# Interface substitutions in a minibinder against a Haematobacter heme NO-binding protein

The target, a heme NO-binding protein from Haematobacter or one domain of it, had this sequence: MHGLFNRSLQSYLRNTFGRDFWGSLAAEARIDAEGFEPTVVYDDDITCRMLDIAAERLNRRRCDLLEDLGTHIVSGQDGGAFRRLLRFSGVSFLEFLRSVDHLPGWGRLALPELDLPRLEMEELGAGRFRLTCRFRLPGAGHLASGVLRAMADEYGALVLMEEVQDLPHGAERIEIDVPHWSHTPGRHFDLAG

The starting design was an 86-residue minibinder: NRAIKKLKKMLILLEFMVKELKELRKSGKPDSKEDKEILRILIEGAGERLFEMLEEALVEADDEEEREELEELEEEAEEVMEEYNQ

Predicted complex (target, then binder):
Amino acid sequence: MHGLFNRSLQSYLRNTFGRDFWGSLAAEARIDAEGFEPTVVYDDDITCRMLDIAAERLNRRRCDLLEDLGTHIVSGQDGGAFRRLLRFSGVSFLEFLRSVDHLPGWGRLALPELDLPRLEMEELGAGRFRLTCRFRLPGAGHLASGVLRAMADEYGALVLMEEVQDLPHGAERIEIDVPHWSHTPGRHFDLAG
Amino acid sequence: NRAIKKLKKMLILLEFMVKELKELRKSGKPDSKEDKEILRILIEGAGERLFEMLEEALVEADDEEEREELEELEEEAEEVMEEYNQ
């Protein structure tokens, strides 16, 4: 897993549950409590150990932690850069949703070693969307759900999302409804021109 | 041209990231060090990739209008990276 992701996970665990919680988790996971180098790719086992230890200690599901992490990445104390970059993709929440499945491609251009999920967004009409996530580890859909809720708040939009559905071959799907889909309050921003 | 459209989008994104970094430097926001480091990593990675793609596109350009447009994009990209390095 990329060091930037592991740093976000560290930030979430430390800021939400405290420095002592993080320090003892890091010791049990056999990782440096100082954290991760931002340009290094780490073994996925490190990320899985952090999540498994946290889930056990907190008596929570791994998927619930990943959803909370997604919210933290956008709305957390040190998430300002990611929030602003995500906000750049559209002047409204609807425009943001229409750009979501292109974002991993843009992330890989800047950081080719950043292993991002494959996203497919289907617009069903009348403010309804369907996001399908594919990644080598389970939980990408839960992470995406947390990001989408936090971005809806950022745009001041109401969103209704169903529980993440498991699909064959490890795909994860989210049904999304934006009840006020016909209104776009702001100036249009187009990356093409 | 599809390649030129992609290059323009990368340049706009790069400009936006440099602008965000400059605003973080001014804000006095507590604990903005992580955000600044993330933006520096992204700006350097996207900038390096943008110049690689510009070089490839300039080598492959056989239309004078396309070449002129690519040279303008290259000049703009150079200006953005000069601003970043200030």

Two binder helices covered the site. Helix 1 lay against target residues Arg84, Leu85, Phe88 and Trp106, while helix 2 met Arg7, Pro38, Gly80 to Phe82, and Leu109 to Leu111. All structures and effects on binding came from computer prediction, not from experiment.

Each mutant was built on and compared with the best design so far, called the reference. Substituted residues always belonged to the binder, and their contact partners to the target.

## The two helices and the loop between them

The first mutant had methionine in place of Phe16, which rested on Arg84, Leu85 and Phe88, and tyrosine in place of Ile41, which touched Pro38 and Leu111. It was a far poorer predicted binder than the starting design. It could not be placed reliably on the target, so no contacts explained the loss.

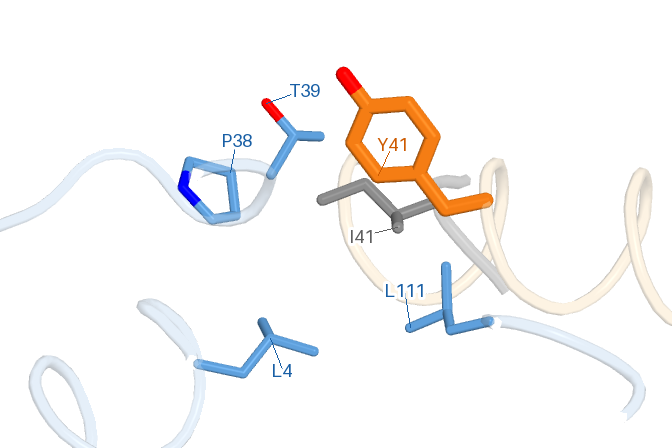
Tyrosine in place of Ile41 near Leu4, Pro38, Thr39 and Leu111, with the old side chain gray, the new one orange and target residues blue. The close-ups each come from a single predicted structure, whose polar contacts are dashed; the text goes by what most predictions agree on, which may be fewer bonds.

On helix 2, glutamate was tried in place of Asp35 and methionine in place of Glu37. Asp35 had lain against Gly80 and Ala81, hydrogen bonding to the Gly80 backbone, and Glu37 had formed a salt bridge with Arg7. The mutant scored above the starting design and became the reference. Glu35 bonded to the Ala81 backbone, reached Asp78 and paired with Arg84, while Met37 lay across Arg7 and Pro38. Either the new charge pair or the added nonpolar contact could have helped.

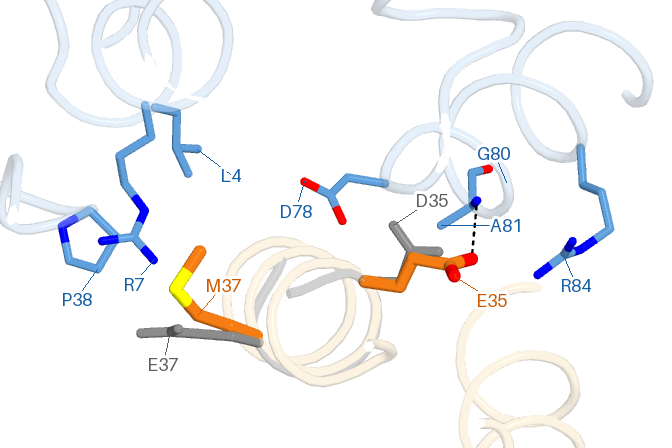
Glutamate in place of Asp35 and methionine in place of Glu37, with target Arg7, Pro38, Asp78, Ala81 and Arg84.

Alanine in place of Lys6, which only grazed Trp106 and Leu109, accompanied leucine in place of Glu35, the partner of Arg84 and the Ala81 backbone. The pair was predicted to weaken binding greatly. Ala6 brushed Trp106, Leu35 touched only Ala81, and the binder's Asp31 and Leu39 lost their respective links to Gln77 and Ala81. The likely cause was that leucine can form neither of glutamate's polar bonds.

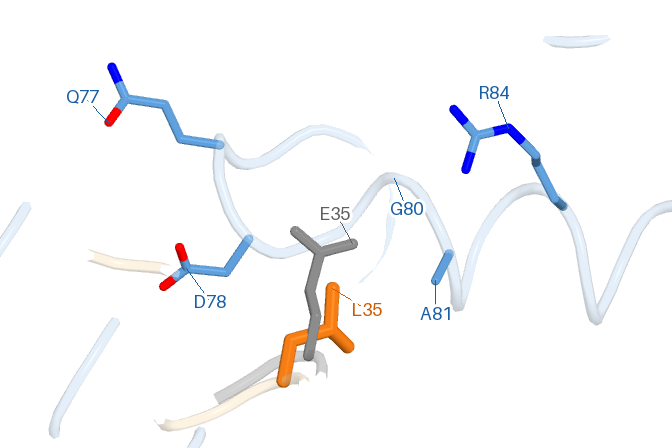
Leucine in place of Glu35, with target Asp78, Gly80, Ala81 and Arg84.

In the loop, serine was put in place of Asp31, which hydrogen bonded to Gln77. This mutant scored about level with the reference and was not kept. Ser31 merely skimmed Gln77 and Asp78, suggesting that the hydrogen bond was dispensable.

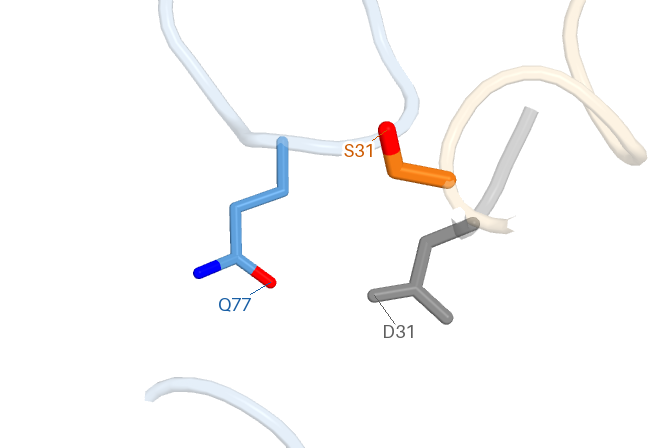
Serine in place of Asp31, beside target Gln77.

## The Trp106 and Arg84 surfaces

The next mutant had phenylalanine in place of Met10, which contacted Trp106, and alanine in place of Arg49, which contacted Leu109. Predicted binding was essentially unchanged, and the reference stood. Phe10 kept the Trp106 contact and the binder's Lys6 joined it, while Ala49 scarcely reached Leu109. The long arginine side chain appeared unnecessary in this combination.

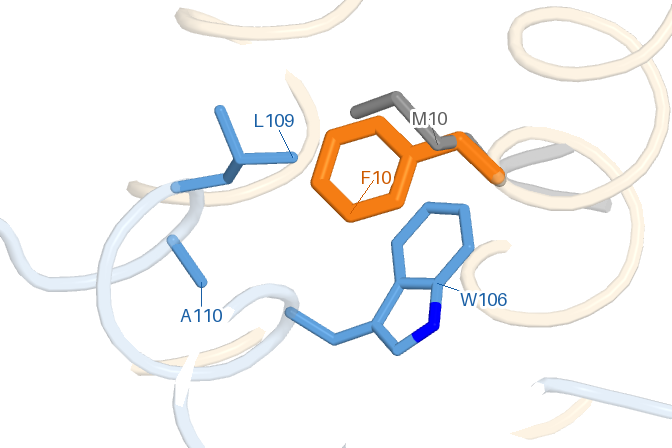
Phenylalanine in place of Met10, with target Trp106, Leu109 and Ala110.

Tyrosine in place of Glu20, a salt-bridge partner of Arg84, was combined with leucine in place of Ile38, which sat against Phe82. The mutant was comparable by the score and was not adopted. Tyr20 hydrogen bonded to Arg84 and touched Ala81, Leu38 traded Phe82 for Leu4, and the binder's loop lost its bond to Gln77. Gains and losses may have cancelled.

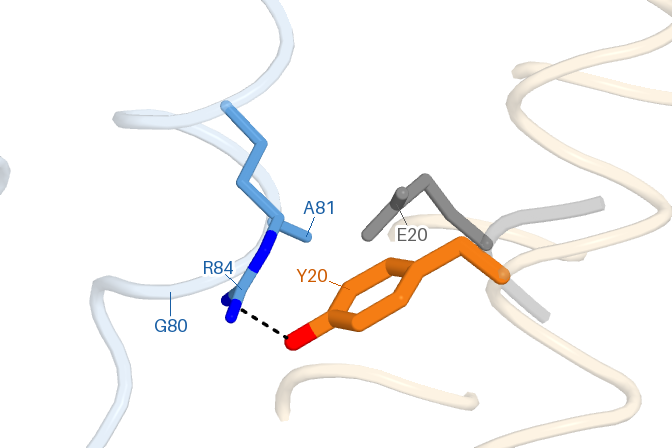
Tyrosine in place of Glu20, with target Gly80, Ala81 and Arg84.

A triple mutant carried lysine in place of Phe16, valine in place of Glu20 and histidine in place of Arg49. Phe16 had spanned Arg84, Leu85 and Phe88, Glu20 had paired with Arg84, and Arg49 had touched Leu109. It scored far below the reference. Lys16 retained only Phe88, Val20 met Arg84 and Phe88 without a salt bridge, and His49 bonded to the Leu109 backbone. The binder's Met10, Ile12 and Leu13 also lost contacts with the target's aromatic rings. A positive charge on a nonpolar patch beside Arg84 plausibly unsettled helix 1, although the lysine was not tested alone.

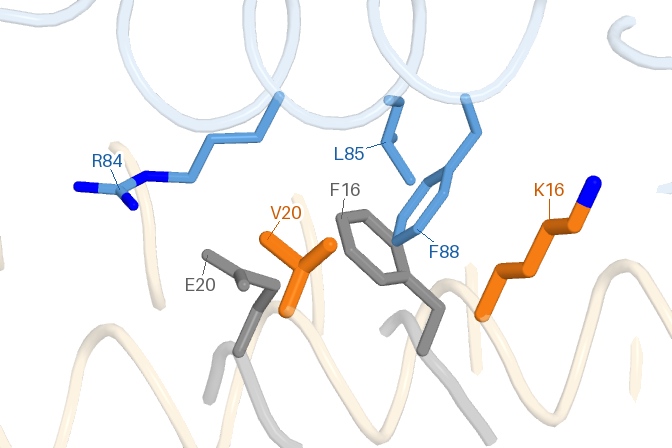
Valine in place of Glu20 and lysine in place of Phe16, with target Arg84, Leu85 and Phe88.

Aspartate was then restored in place of Glu35, which had engaged Asp78, Gly80, Ala81 and Arg84. This was about as good a predicted binder, and the reference kept glutamate. Asp35 lacked the salt bridge but bonded to the backbones of Gly80 and Ala81. Since either acid served, the earlier gain probably owed more to Met37.

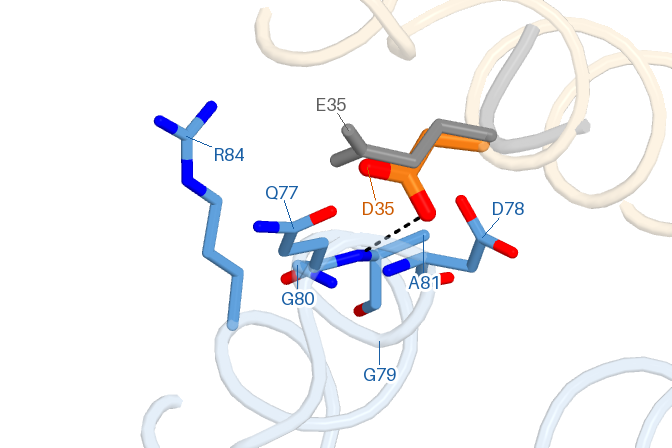
Aspartate in place of Glu35, with target Gln77 to Ala81 and Arg84.

## Around Gln77 and Trp106

Phenylalanine in place of Met10 and alanine in place of Arg49 were tried again, now with glutamate in place of Asp31. The old residues had touched Trp106, Leu109 and Gln77, respectively. The mutant scored much like the reference, which was retained. Phe10 covered Trp106 and Leu109, while Glu31 and Ala49 made only glancing contacts, again suggesting minor roles for Asp31 and Arg49.

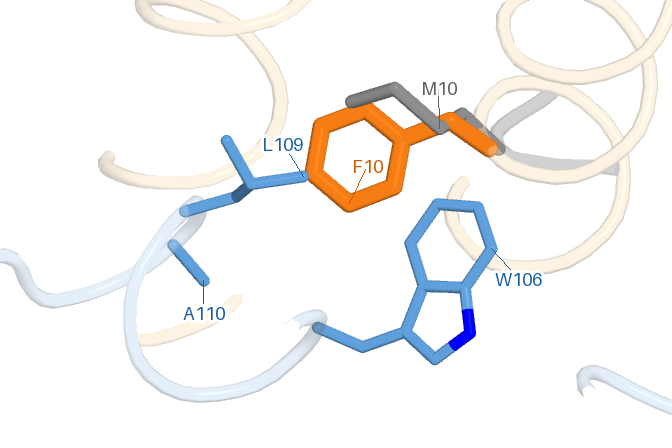
Phenylalanine in place of Met10, near target Trp106, Leu109 and Ala110.

Isoleucine was introduced in place of Asp31, the partner of Gln77, with tyrosine in place of Glu34, which formed a salt bridge with Arg7 and touched Asp78. The result was far inferior by the score. Ile31 had no lasting contact, whereas Tyr34 lay against Arg7, Ser8 and Asp78 and hydrogen bonded to Ser8. The lost charge pair, or a nonpolar residue in the loop, may have outweighed these additions.

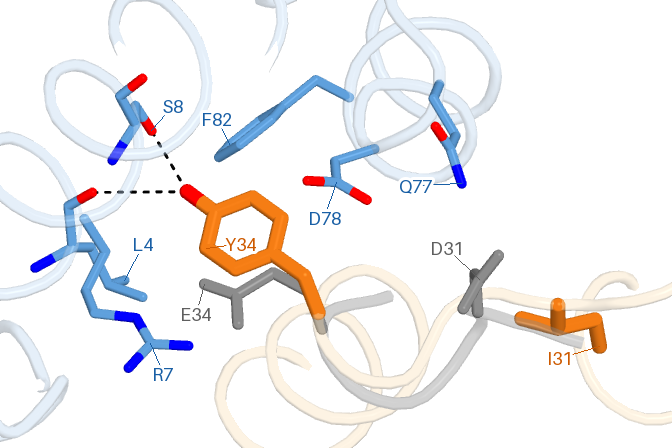
Tyrosine in place of Glu34 and isoleucine in place of Asp31, with target Arg7, Ser8, Gln77 and Asp78.

Helix 1 next received tyrosine in place of Met10, which lay on Trp106, and asparagine in place of Leu13, which lay on Phe88. This was a much poorer predicted binder. Tyr10 contacted Trp106 and Leu109, and Asn13 left Phe88 for Trp106. Because a ring had been tolerated at position 10, the polar asparagine was the likelier cause, though the tyrosine hydroxyl could have contributed.

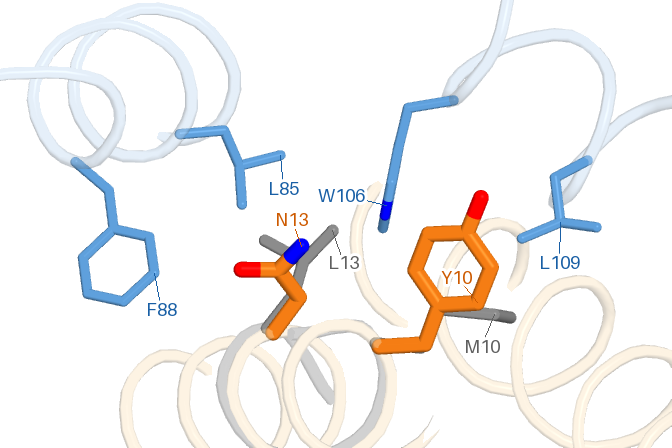
Tyrosine in place of Met10 and asparagine in place of Leu13, with target Leu85, Phe88, Trp106 and Leu109.

Leucine in place of Lys9, which leaned on Trp106, came with glutamate in place of Ala46, which lightly touched Ala110. Together they were predicted to weaken binding sharply. Leu9 made no consistent contact, and Glu46 only brushed Trp106, Leu109 and Ala110. Leucine may have lacked lysine's reach, and an acid may have been ill suited to that nonpolar surface.

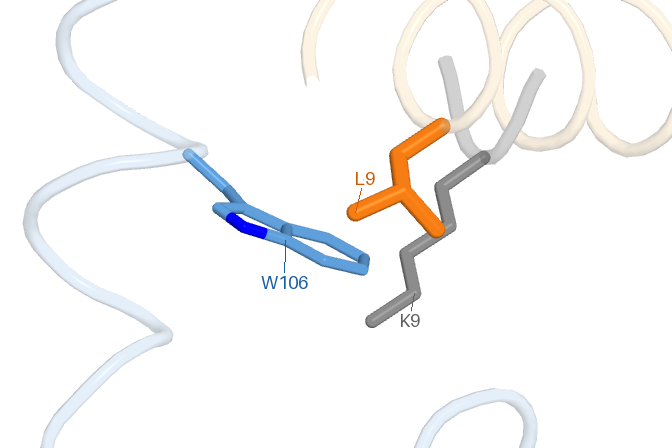
Leucine in place of Lys9, beside target Trp106.

## Ala81 to Leu85 and the neighbouring nonpolar patches

Tyrosine was tested alone in place of Leu39, which touched Ala81. The mutant was a better predicted binder and became the reference. Tyr39 kept Ala81, extended to Leu85 and hydrogen bonded to Arg84. The larger side chain apparently filled this space well enough to offset hydrogen bonds lost by the binder's Asp31 and Glu35.

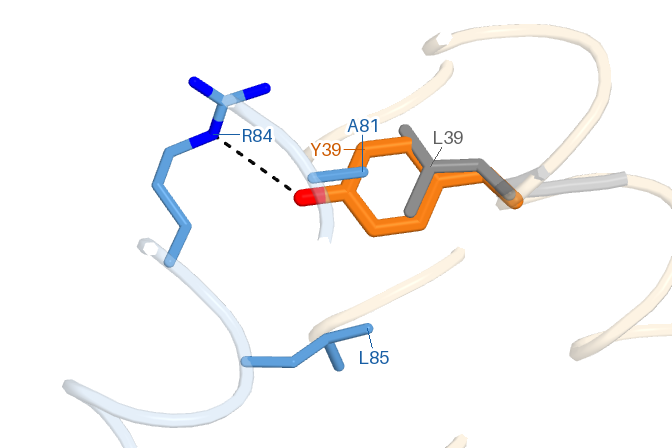
Tyrosine in place of Leu39, with target Ala81, Arg84 and Leu85.

Phenylalanine in place of Met17, which contacted Leu85, was paired with serine in place of Asp31, by now without a stable partner. The mutant scored below the reference. Phe17 still met Leu85 and Ser31 grazed Gln77 and Asp78, but the binder's Tyr39 lost Arg84 and Leu85, bonding instead to the Ala81 backbone. As Ser31 had earlier been neutral, the new ring probably crowded the tyrosine.

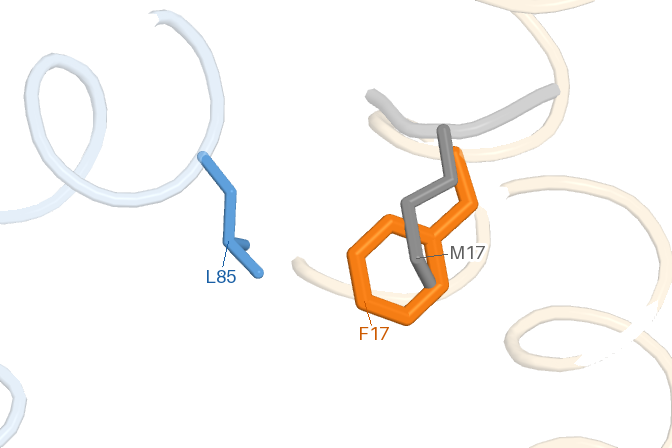
Phenylalanine in place of Met17, beside target Leu85.

Another mutant combined serine in place of Glu20, phenylalanine in place of Ile38 and methionine in place of Ile41. Glu20 had paired with Arg84, Ile38 had touched Ala81 and Phe82, and Ile41 had touched Pro38, Thr39 and Leu111. The set was predicted to strengthen binding, and all three were carried forward. Phe38 and Met41 both reached Leu4, the former keeping Phe82 and the latter Pro38 and Leu111. Ser20 hydrogen bonded to Arg84, which now paired with the binder's Glu23 and gave up its bonds to Glu35 and Tyr39. Fuller coverage of Leu4 was a plausible reason, but no substitution was isolated.

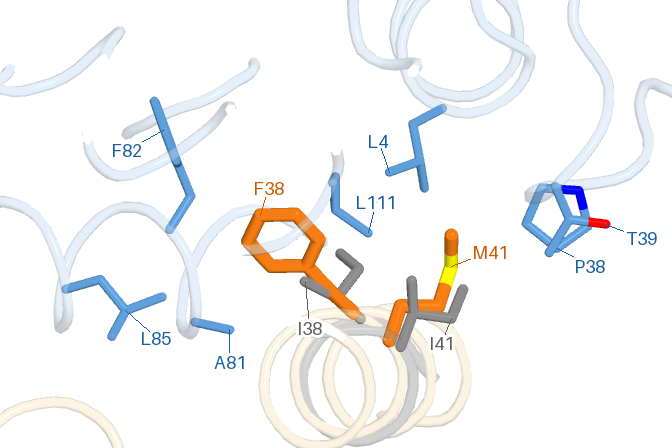
Methionine in place of Ile41 and phenylalanine in place of Ile38, with target Leu4, Pro38, Phe82 and Leu111.

Leucine was put in place of Ala46, which rested on Ala110. Predicted binding hardly changed, and alanine stayed. Leu46 also contacted only Ala110, so its extra bulk seemed to add nothing.

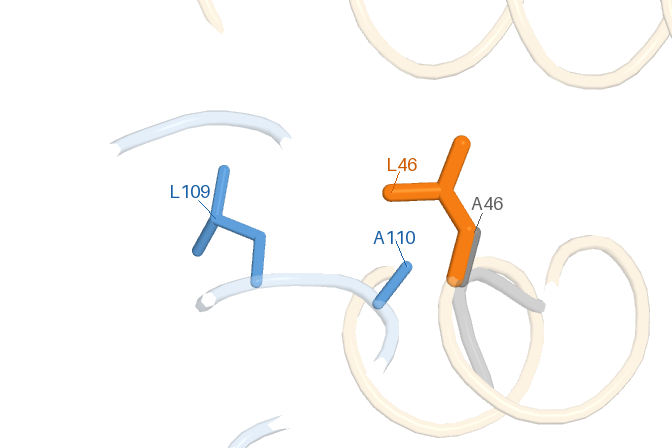
Leucine in place of Ala46, with target Leu109 and Ala110.

Valine in place of Leu13, aspartate in place of Glu34 and methionine in place of Phe38 were tested together. Leu13 had contacted Phe88, Glu34 had engaged Arg7 and Asp78, and Phe38 had spanned Leu4 and Phe82. The mutant was inferior by the score. Val13 kept Phe88, Met38 lost Leu4, and Asp34 preserved the salt bridge but sat close to the negative Asp78. Charge repulsion and reduced nonpolar contact were both possible causes.

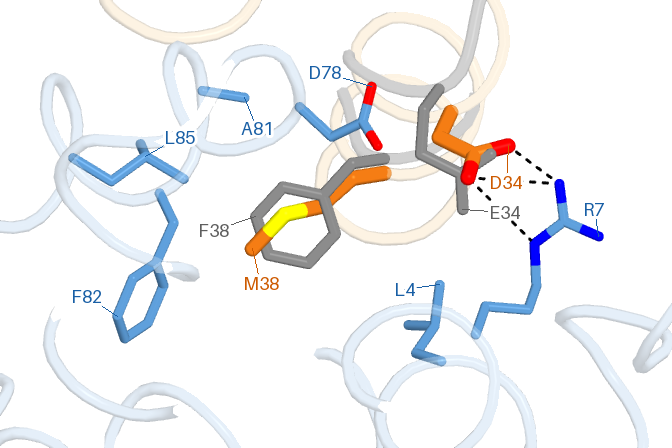
Methionine in place of Phe38 and aspartate in place of Glu34, with target Leu4, Arg7, Asp78 and Phe82.

## The interface as a whole

The best design carried Ser20, Glu35, Met37, Phe38, Tyr39 and Met41. It was a far better predicted binder than the starting design, and its interface was modelled with confidence.

Its sequence was: NRAIKKLKKMLILLEFMVKSLKELRKSGKPDSKEEKMFYRMLIEGAGERLFEMLEEALVEADDEEEREELEELEEEAEEVMEEYNQ

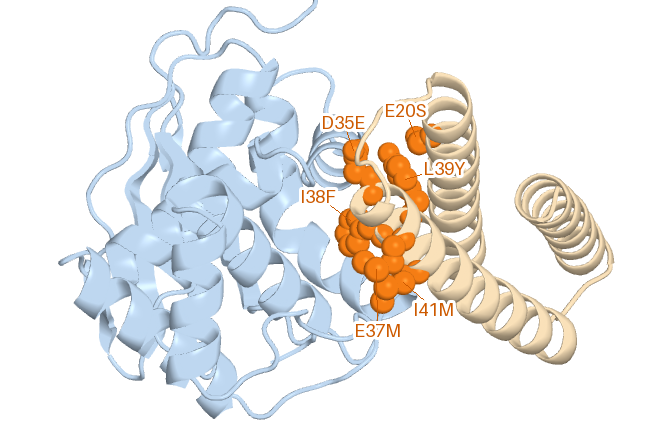
The final complex, with the target pale blue, the binder pale orange and side chains that differ from the start as orange spheres.

On helix 1, the predictions favored nonpolar residues at binder positions 12, 13, 16 and 17 against the target's Leu85 and Phe88, with Lys9 and either methionine or phenylalanine at 10 against Trp106. On helix 2, they favored Tyr39 over Ala81 and Leu85, Met37 across Arg7 and Pro38, and Phe38 with Met41 around Leu4, a pair introduced alongside Ser20. The preferred polar contacts were glutamate at 34 for Arg7, either acid at 35 for the backbone near Ala81, and a hydrogen-bonding residue at 20 for Arg84. Binder positions 31, 46 and 49 tolerated some change.

The predictions disfavored mutants that put polar or charged residues at 13, 16 or 46, removed the acid at 34 or 35, or placed a ring at 17 or 41. Each of those substitutions came with others, so these cautions remain inferences.